# Mutating a nanobody against mouse Bspry

The site on mouse B box and SPRY domain-containing protein (Bspry) poses a problem of mixed chemistry. Its strands and loops set aromatic rings and small alanines among acidic and basic side chains, so a binder must cover nonpolar surface while giving new partners to the polar groups it takes away from water. Every structure and binding outcome described here comes from computation, not measurement.

Target sequence: SPLLTQLWAASVLGSLSGVEEVLIDERTVSPLLHLSEDRRTLTFIAKKSKVCSDEPERFDHWPNALAATAFQTGLHAWIVNVKHSCAYKVGVASDQLPRKGSGNDCRLGHNAFSWVFSRYDQEFCFSHNGYHEPLPLLRCPAQLGMLLDLQAGELVFYEPASGTVLHIHRASFPQVLFPVFAVADQLISIVRGPLAT

Starting nanobody: EVQLVESGGGVVQPGGSLRLSCAASGFTFSSYAMYWYRQAAGIERELIASIYSGGSTNYVDSVKGRFTISRDNSENTMYLQMNSLRAEDTGLYYCASRDIYEGWTLEYDYDYWGQGTLVTVSS

Predicted complex (target, then binder):
């Protein structure tokens, strides 16, 4: 029910003290991406950077990155500006998500360790464990909000400007989850959250 | 074998217009995303526009509203219409193609690049 979904979202968002500050962990950033100095903007680059440090945590094939902060309990929200990209994925990943190789184990949404909202061209999906649910959006969102309720086992994707819920996924999540990102066209940017909760 | 050949570059006054073409062969053009990059002297190549097979387009802010990317799948050709040209638009313009599906499924993501066509905006 769209009305019930909107009422639920307004109630949950109204109970939040604020949107969290999420920063990207530079040690995880794929060599296909450039990370801004403020650690909020991932820009897709044409060639793999040869100056990237060799980190165990770094994705080496897919254009992925993780946030520095993990979530273990409670209710968390963050927003990504996606208006500049026609090819991206955003969501959450387990700390067990493999970092190396070209296989589906590292490819967001194609494994049991990642849960993502994705765009490619004019197509939108929610993906987890190789299951891809098409999302028939009427227009491309400029911003995507994520709301993670680890106690209730819910991951919500919403449009911040309207409060419209785009997708709700219910699951028994693993104990440790990181915000996760991928971009393959232009850039995406984490929207700055308030400094106080 | 994949080939990308740019044309249409030249010398133009500020405020002028140019239309670049990228003729493609050696792959199923209609299925691939296509890209325009530019490179000014002493600077890394920058992605300035993209066009997807399903019709999505994207632009870097510095060219938005002035440049228009398009494609003609029957001619295997991508275009860049450049209006209101400025001195900072001077550079080599490259077309590129990548095998990007949702896709990022192929173990070899390699860039196909043209040779470039020079655009000079002289005051």
């Amino acid at each position: 029910s769209p009305l019930l979904t909107q009422l639920w979202a307004a109630s949950v968002l109204g109970s939040l003290s604020g949107v969290e500050e999420v920063l990207i962990d530079e040690r995880t950033v794929s060599p296909l991406l450039h990370l801004s100095e403020d650690r909020r903007t991932l820009t897709f680059i044409a060639k793999k950077s040869k100056v990237c440090s060799d980190e165990p945590e770094r994705f080496d094939h897919w254009p992925n990155a993780l946030a520095a902060t993990a979530f273990q309990t409670g209710l968390h929200a963050w927003i990504v500006n996606v208006k500049h990209s026609c090819a991206y994925k955003v969501g959450v990943a387990s700390d067990q998500l493999p970092r190396k190789g070209s296989g589906n184990d590292c490819r967001l949404g194609h494994n049991a360790f990642s849960w993502v909202f994705s765009r490619y061209d004019q197509e939108f999906c929610f993906s987890h464990n190789g299951y891809h649910e098409p999302l028939p959006l009427l227009r491309c969102p400029a911003q995507l909000g994520m709301l993670l309720d680890l106690q209730a086992g819910e991951l919500v994707f919403y449009e911040p400007a309207s409060g419209t819920v785009l997708h709700i996924h219910r699951a028994s999540f693993p104990q440790v989850l990181f915000p996760v990102f991928a971009v393959a066209d232009q850039l995406i940017s984490i929207v700055r959250g308030p400094l106080a909760t | 074998e994949v080939q990308l050949v740019e044309s249409g570059g030249g010398v133009v006054q500020p405020g002028g217009s140019l239309r670049l073409s990228c003729a493609a062969s050696g792959f199923t053009f209609s299925s691939y995303a296509m890209y325009w990059y530019r490179q000014a002297a002493g600077i890394e190549r920058e992605l300035i526009a993209s066009i997807y097979s399903g019709g999505s387009t994207n632009y870097v802010d510095s060219v938005k509203g002035r440049f228009t990317i398009s494609r003609d799948n029957s001619e295997n050709t991508m275009y860049l219409q450049m209006n209101s040209l400025r001195a900072e638009d001077t550079g080599l313009y490259y077309c590129a193609s990548r095998d990007i599906y949702e896709g990022w499924t192929l173990e070899y993501d390699y860039d196909y690049w043209g040779q470039g066509t020079l655009v000079t905006v002289s005051s």

Residues are numbered sequentially along each chain, not by an antibody scheme. At the start, the nanobody's second binding loop, CDR2, meets target Cys86, Asp121 and Asp185, while its third, CDR3, reaches target Phe44, Arg107 and Tyr120. Each trial mutates the template, meaning the best nanobody so far.

Trial 1. Tyrosine 35 in CDR1 is changed to serine and, in CDR3, leucine 106 to threonine and tyrosine 110 to phenylalanine. Leu106 grazes target His61, and neither tyrosine has a steady contact. Computed binding stays about level, and the template is kept. Thr106 brushes target His61 and Trp62, while Ser35 and Phe110 find no lasting partner.

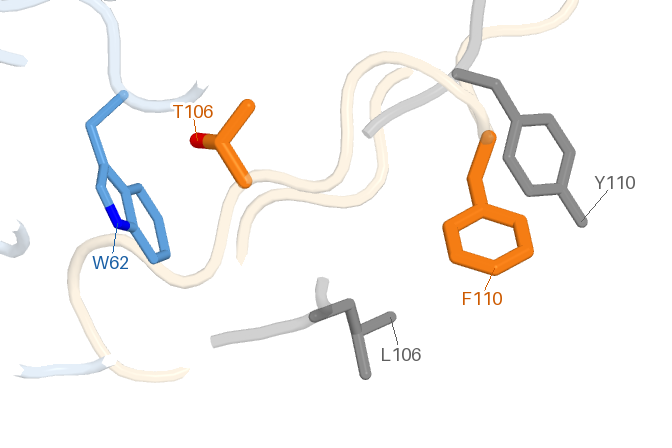
Leucine 106 to threonine and tyrosine 110 to phenylalanine, with old side chains gray, new ones orange and target Trp62 blue. Dashes in these pictures mark polar contacts in a single prediction; a bond that most other predictions lack is treated as absent in the text.

Trial 2. Isoleucine 100 to tyrosine, at a CDR3 position resting on target Tyr120, joins the same mutations of Leu106 and Tyr110. The prediction hardly moves, so none is adopted. Tyr100 also lies against target Tyr120, suggesting that the ring does only what isoleucine already does.

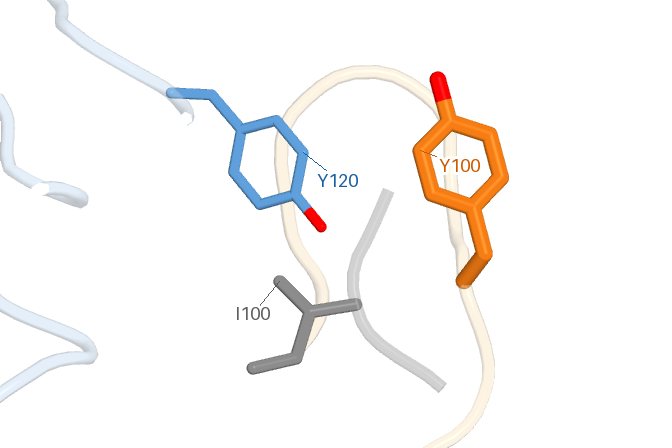
Isoleucine 100 to tyrosine, with target Tyr120.

Trial 3. Glutamate 102 to serine alters a CDR3 residue that holds target Arg107 by a salt bridge and a backbone hydrogen bond. The result is a large predicted loss, and glutamate stays. The mutant cannot be placed reliably on the target. Serine probably deprives this version of the loop of its charge pairing with Arg107.

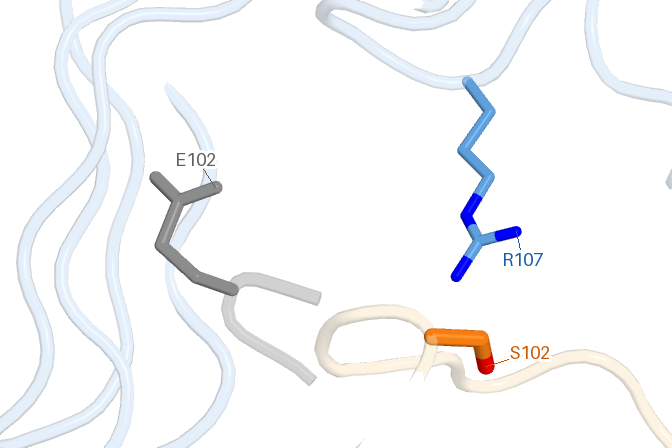
Glutamate 102 to serine, with target Arg107.

Trial 4. Tyrosine 101 to proline is paired with leucine 106 to threonine. The old residues lightly touch target Tyr120 and His61, respectively. Computed binding goes up sharply, and this design becomes the template. Pro101 only skims target Arg107, and Thr106 target His61, although the backbone of framework Leu47 gains a hydrogen bond to target Gln186. These contacts hardly explain so large a gain. Proline may restrict this loop to a useful shape, but its effect is not isolated here.

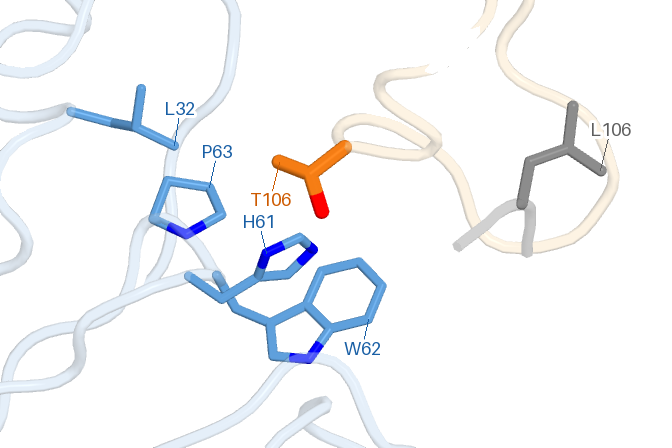
Leucine 106 to threonine, with target Leu32, His61, Trp62 and Pro63.

Trial 5. Proline 101 to serine replaces the residue that skims target Arg107. The mutation is predicted to destabilize the complex and is dropped. The binder shifts, and Ser101 settles against target Tyr120. A loss despite this added contact suggests that proline serves this template through backbone shape.

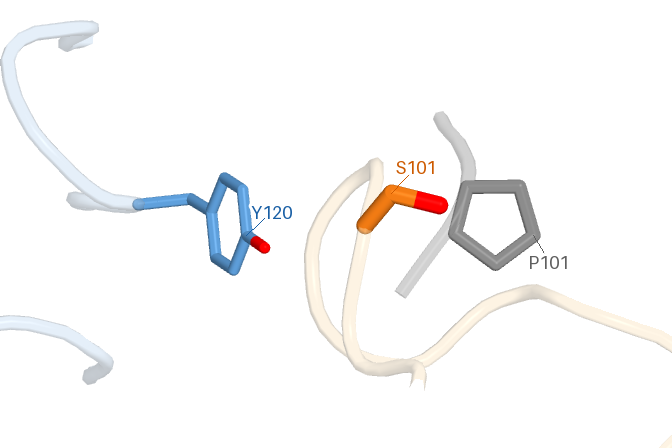
Proline 101 to serine, with target Tyr120.

Trial 6. Proline 101 to tyrosine comes with glutamate 107 to proline and tyrosine 110 to phenylalanine. Apart from Pro101's light touch on target Arg107, these residues lack steady contacts. Computed binding goes down steeply, and the template stands. No dependable arrangement of the complex emerges. Moving a proline along CDR3 may disturb its shape, though the mutations cannot be judged separately.

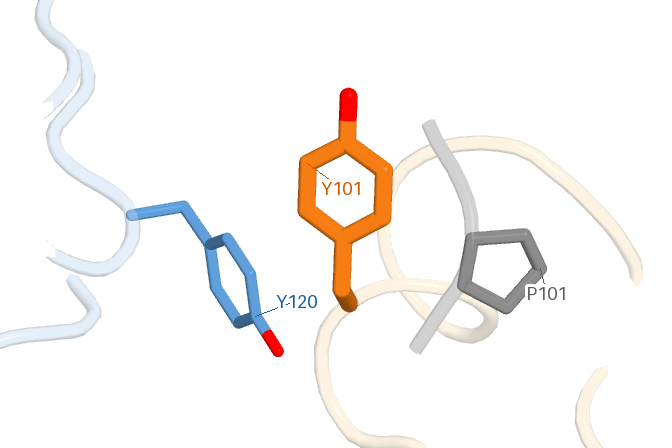
Proline 101 to tyrosine, with target Tyr120.

Trial 7. CDR3 receives glutamate 102 to arginine, threonine 105 to aspartate, threonine 106 to tryptophan and glutamate 107 to threonine. Beforehand, the Glu102 backbone bonds to target Arg107, Thr106 grazes target His61, and the other two have no regular partner. The set brings a predicted gain and becomes the template. In a shifted pose, Asp105 forms salt bridges with target Lys89 and Arg107 and a hydrogen bond with His110. Trp106 covers target Ala87, Tyr88, Lys89, Tyr120, Ala182 and Ala184, and its backbone bonds to Arg107. Binder Trp104, which covered much of that patch at the start, moves to target His110, Cys125 and His132. Arg102 has no steady contact, and Thr107 only faint ones. The small alanines plausibly leave room for a broad ring, while Asp105 appears to take over the original role of Glu102.

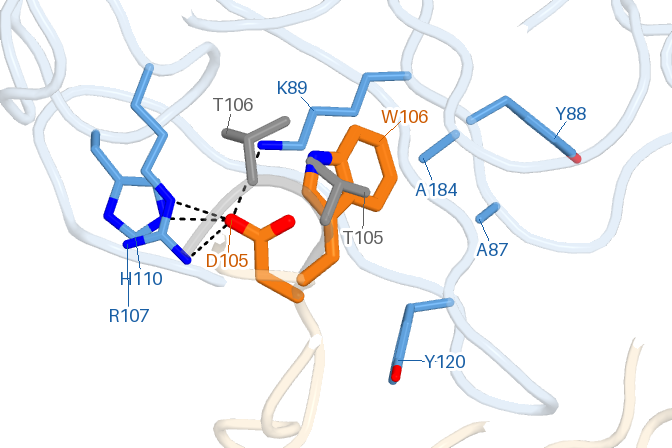
Threonine 106 to tryptophan and threonine 105 to aspartate, with target Ala87, Tyr88, Lys89, Arg107, His110, Tyr120 and Ala184.

Trial 8. Proline 101 to tyrosine and tyrosine 110 to phenylalanine alter two residues that now lack steady contacts. There is no clear predicted gain or loss, and the template is retained. Phe110 lies against target Phe44 and Ala46, but binder Arg98 loses Phe44, perhaps an even exchange. Tyr101 finds no partner, and the remodelled loop seems no longer to need proline.

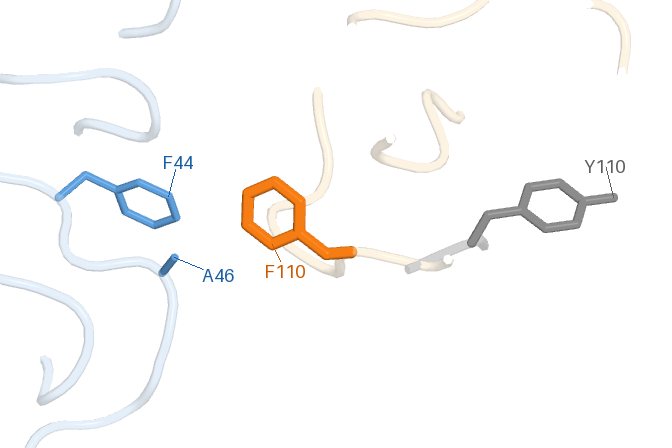
Tyrosine 110 to phenylalanine, with target Phe44 and Ala46.

Trial 9. Tyrosine 59 to threonine shortens a CDR2 residue in glancing contact with target Gln186. Computed binding probably goes down, so tyrosine is kept. Thr59 makes the same light contact, but binder Leu47 loses its hold on target Asp185 and Gln186 as other contacts form. Any cost may therefore be indirect.

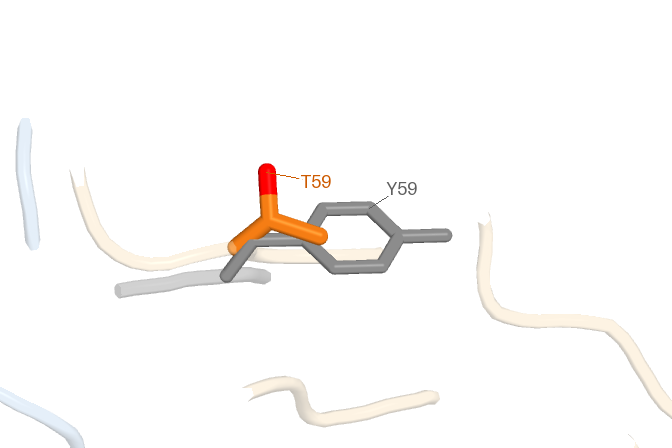
Tyrosine 59 to threonine, with no target residue near enough to draw.

Trial 10. Serine 31 to arginine puts a charge at a CDR1 position with no steady target contact. The complex is predicted to be about as stable as before, and the mutation is set aside. Arg31 also engages nothing consistently, which likely explains the indifference.

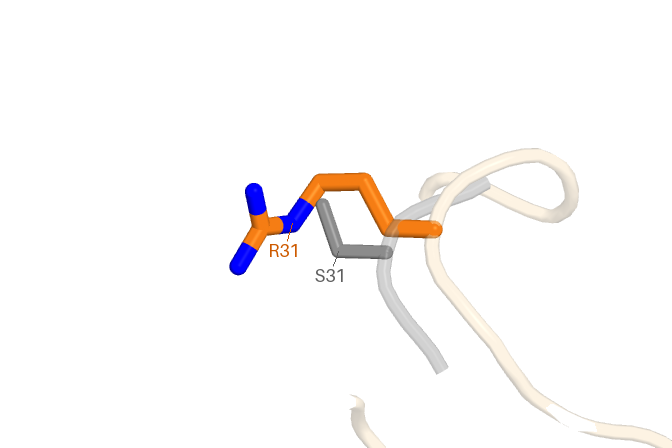
Serine 31 to arginine, with no target residue in drawing range.

Trial 11. Proline 101 to serine accompanies tryptophan 106 to phenylalanine. Pro101 has no stable partner, whereas Trp106 covers the patch around target Ala87. The pair gives a predicted loss and is not carried forward. Phe106 covers the same patch but lacks the backbone bond to target Arg107, and Ser101 stays unengaged. The larger ring may seat the loop better, although the serine could share the blame.

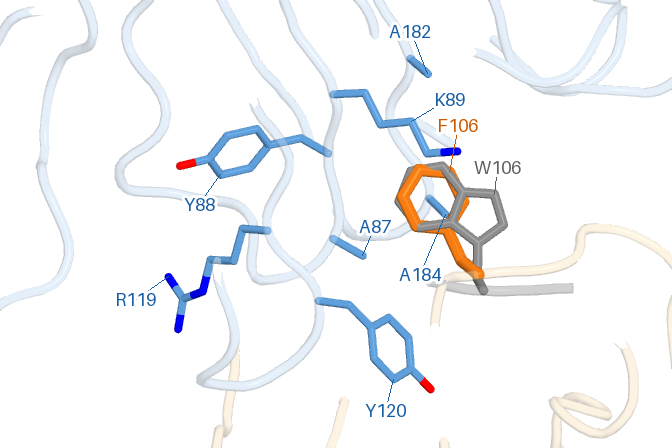
Tryptophan 106 to phenylalanine, with target Ala87, Tyr88, Lys89, Arg119, Tyr120, Ala182 and Ala184.

Trial 12. Tryptophan 104 to histidine shrinks the ring that rests on target His110, Cys125 and His132. Computed binding is essentially unchanged, and the template remains. His104 keeps only His132, so the wider reach of tryptophan appears dispensable here.

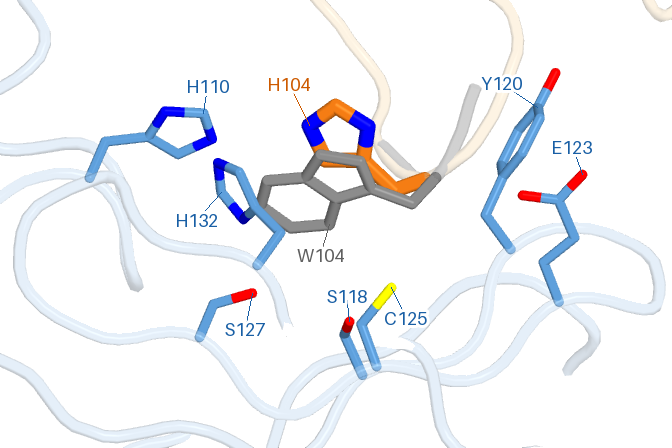
Tryptophan 104 to histidine, with target His110, Ser118, Tyr120, Glu123, Cys125, Ser127 and His132.

Trial 13. Tyrosine 32 to asparagine in CDR1 is combined with aspartate 99 to isoleucine, proline 101 to tyrosine and tryptophan 104 to histidine in CDR3. Of the old residues, only Trp104 has steady contacts, around target His132. Together the mutations are predicted to stabilize the complex, giving a new template. Target Tyr120 is now flanked by Ile99 and Tyr101, brushed by Asn32 and hydrogen-bonded to the backbone of binder Ser31 and Ala33. Ile99 also meets target Ala184, Tyr101 meets Glu123, and His104 keeps His132. Enclosing the nonpolar ring of Tyr120 while supplying polar partners is a plausible cause, but no single mutation can take the credit.

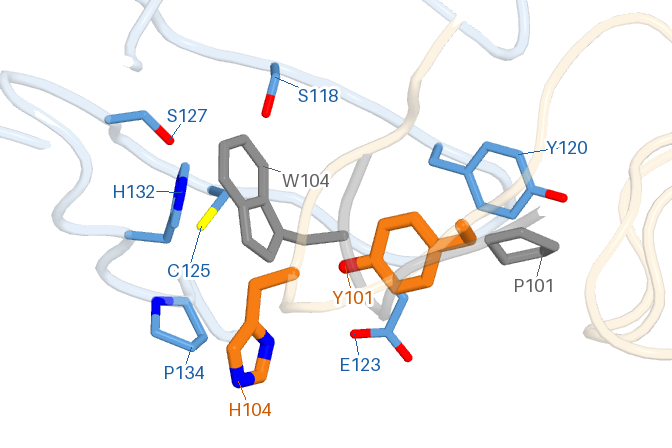
Tryptophan 104 to histidine and proline 101 to tyrosine, with target Ser118, Tyr120, Glu123, Cys125, Ser127, His132 and Pro134.

Trial 14. Serine 50 to lysine and serine 56 to lysine both fall in CDR2. Ser50 hydrogen-bonds to target Asp185, while Ser56 sits against target Cys86 and bonds to Arg119, Asp121 and Gln122. A large predicted loss follows, and both serines stay. The model yields no trustworthy placement. Despite the nearby aspartates, lysine is probably too long for the close hydrogen bonding at one or both positions.

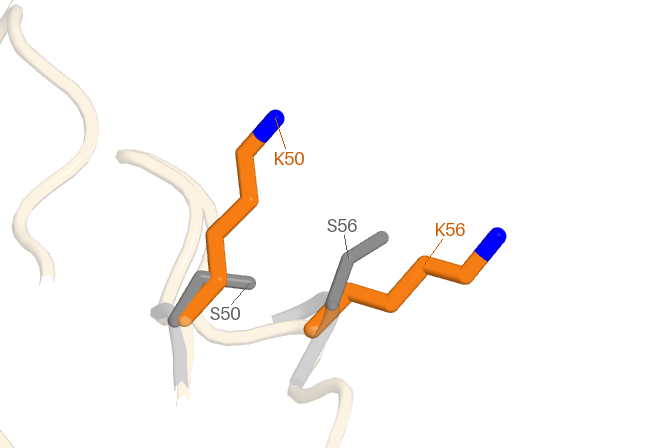
Serine 56 to lysine and serine 50 to lysine, with no target residue close enough to show.

The best design is that of trial 13, whose computed binding is far above that of the start. It carries Asn32, Ile99, Arg102, His104, Asp105, Trp106 and Thr107, with position 101 restored to tyrosine, and its interface is modelled with confidence.

Final nanobody: EVQLVESGGGVVQPGGSLRLSCAASGFTFSSNAMYWYRQAAGIERELIASIYSGGSTNYVDSVKGRFTISRDNSENTMYLQMNSLRAEDTGLYYCASRIIYRGHDWTYDYDYWGQGTLVTVSS

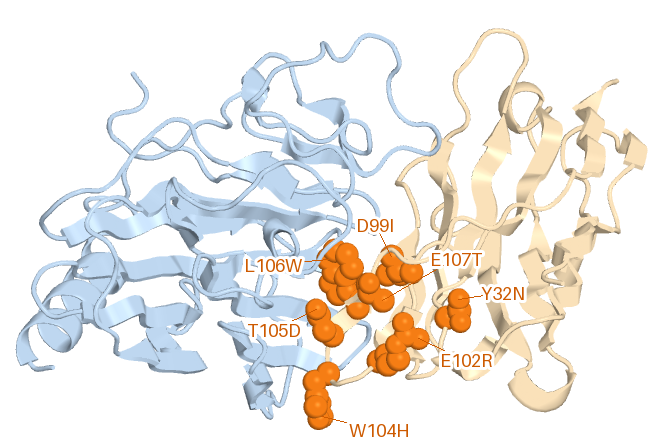
The final complex, with Bspry pale blue, the nanobody pale orange and side chains that differ from the start as orange spheres.

Against this site, the predictions favor small hydrogen-bonding side chains at binder positions 50 and 56, which join Tyr52 in engaging target Asp121 and Asp185. In CDR3 they favor an acidic residue within reach of target Arg107, here Asp105, beside a broad aromatic at 106 covering target Ala87, Ala182 and Ala184. They also favor the combination that sets nonpolar Ile99 and aromatic Tyr101 around target Tyr120, while position 104 accepts either histidine or tryptophan. They argue against placing lysines at both CDR2 positions, removing the acid near target Arg107 without a replacement and, less certainly, shortening binder Tyr59 or shrinking Trp106.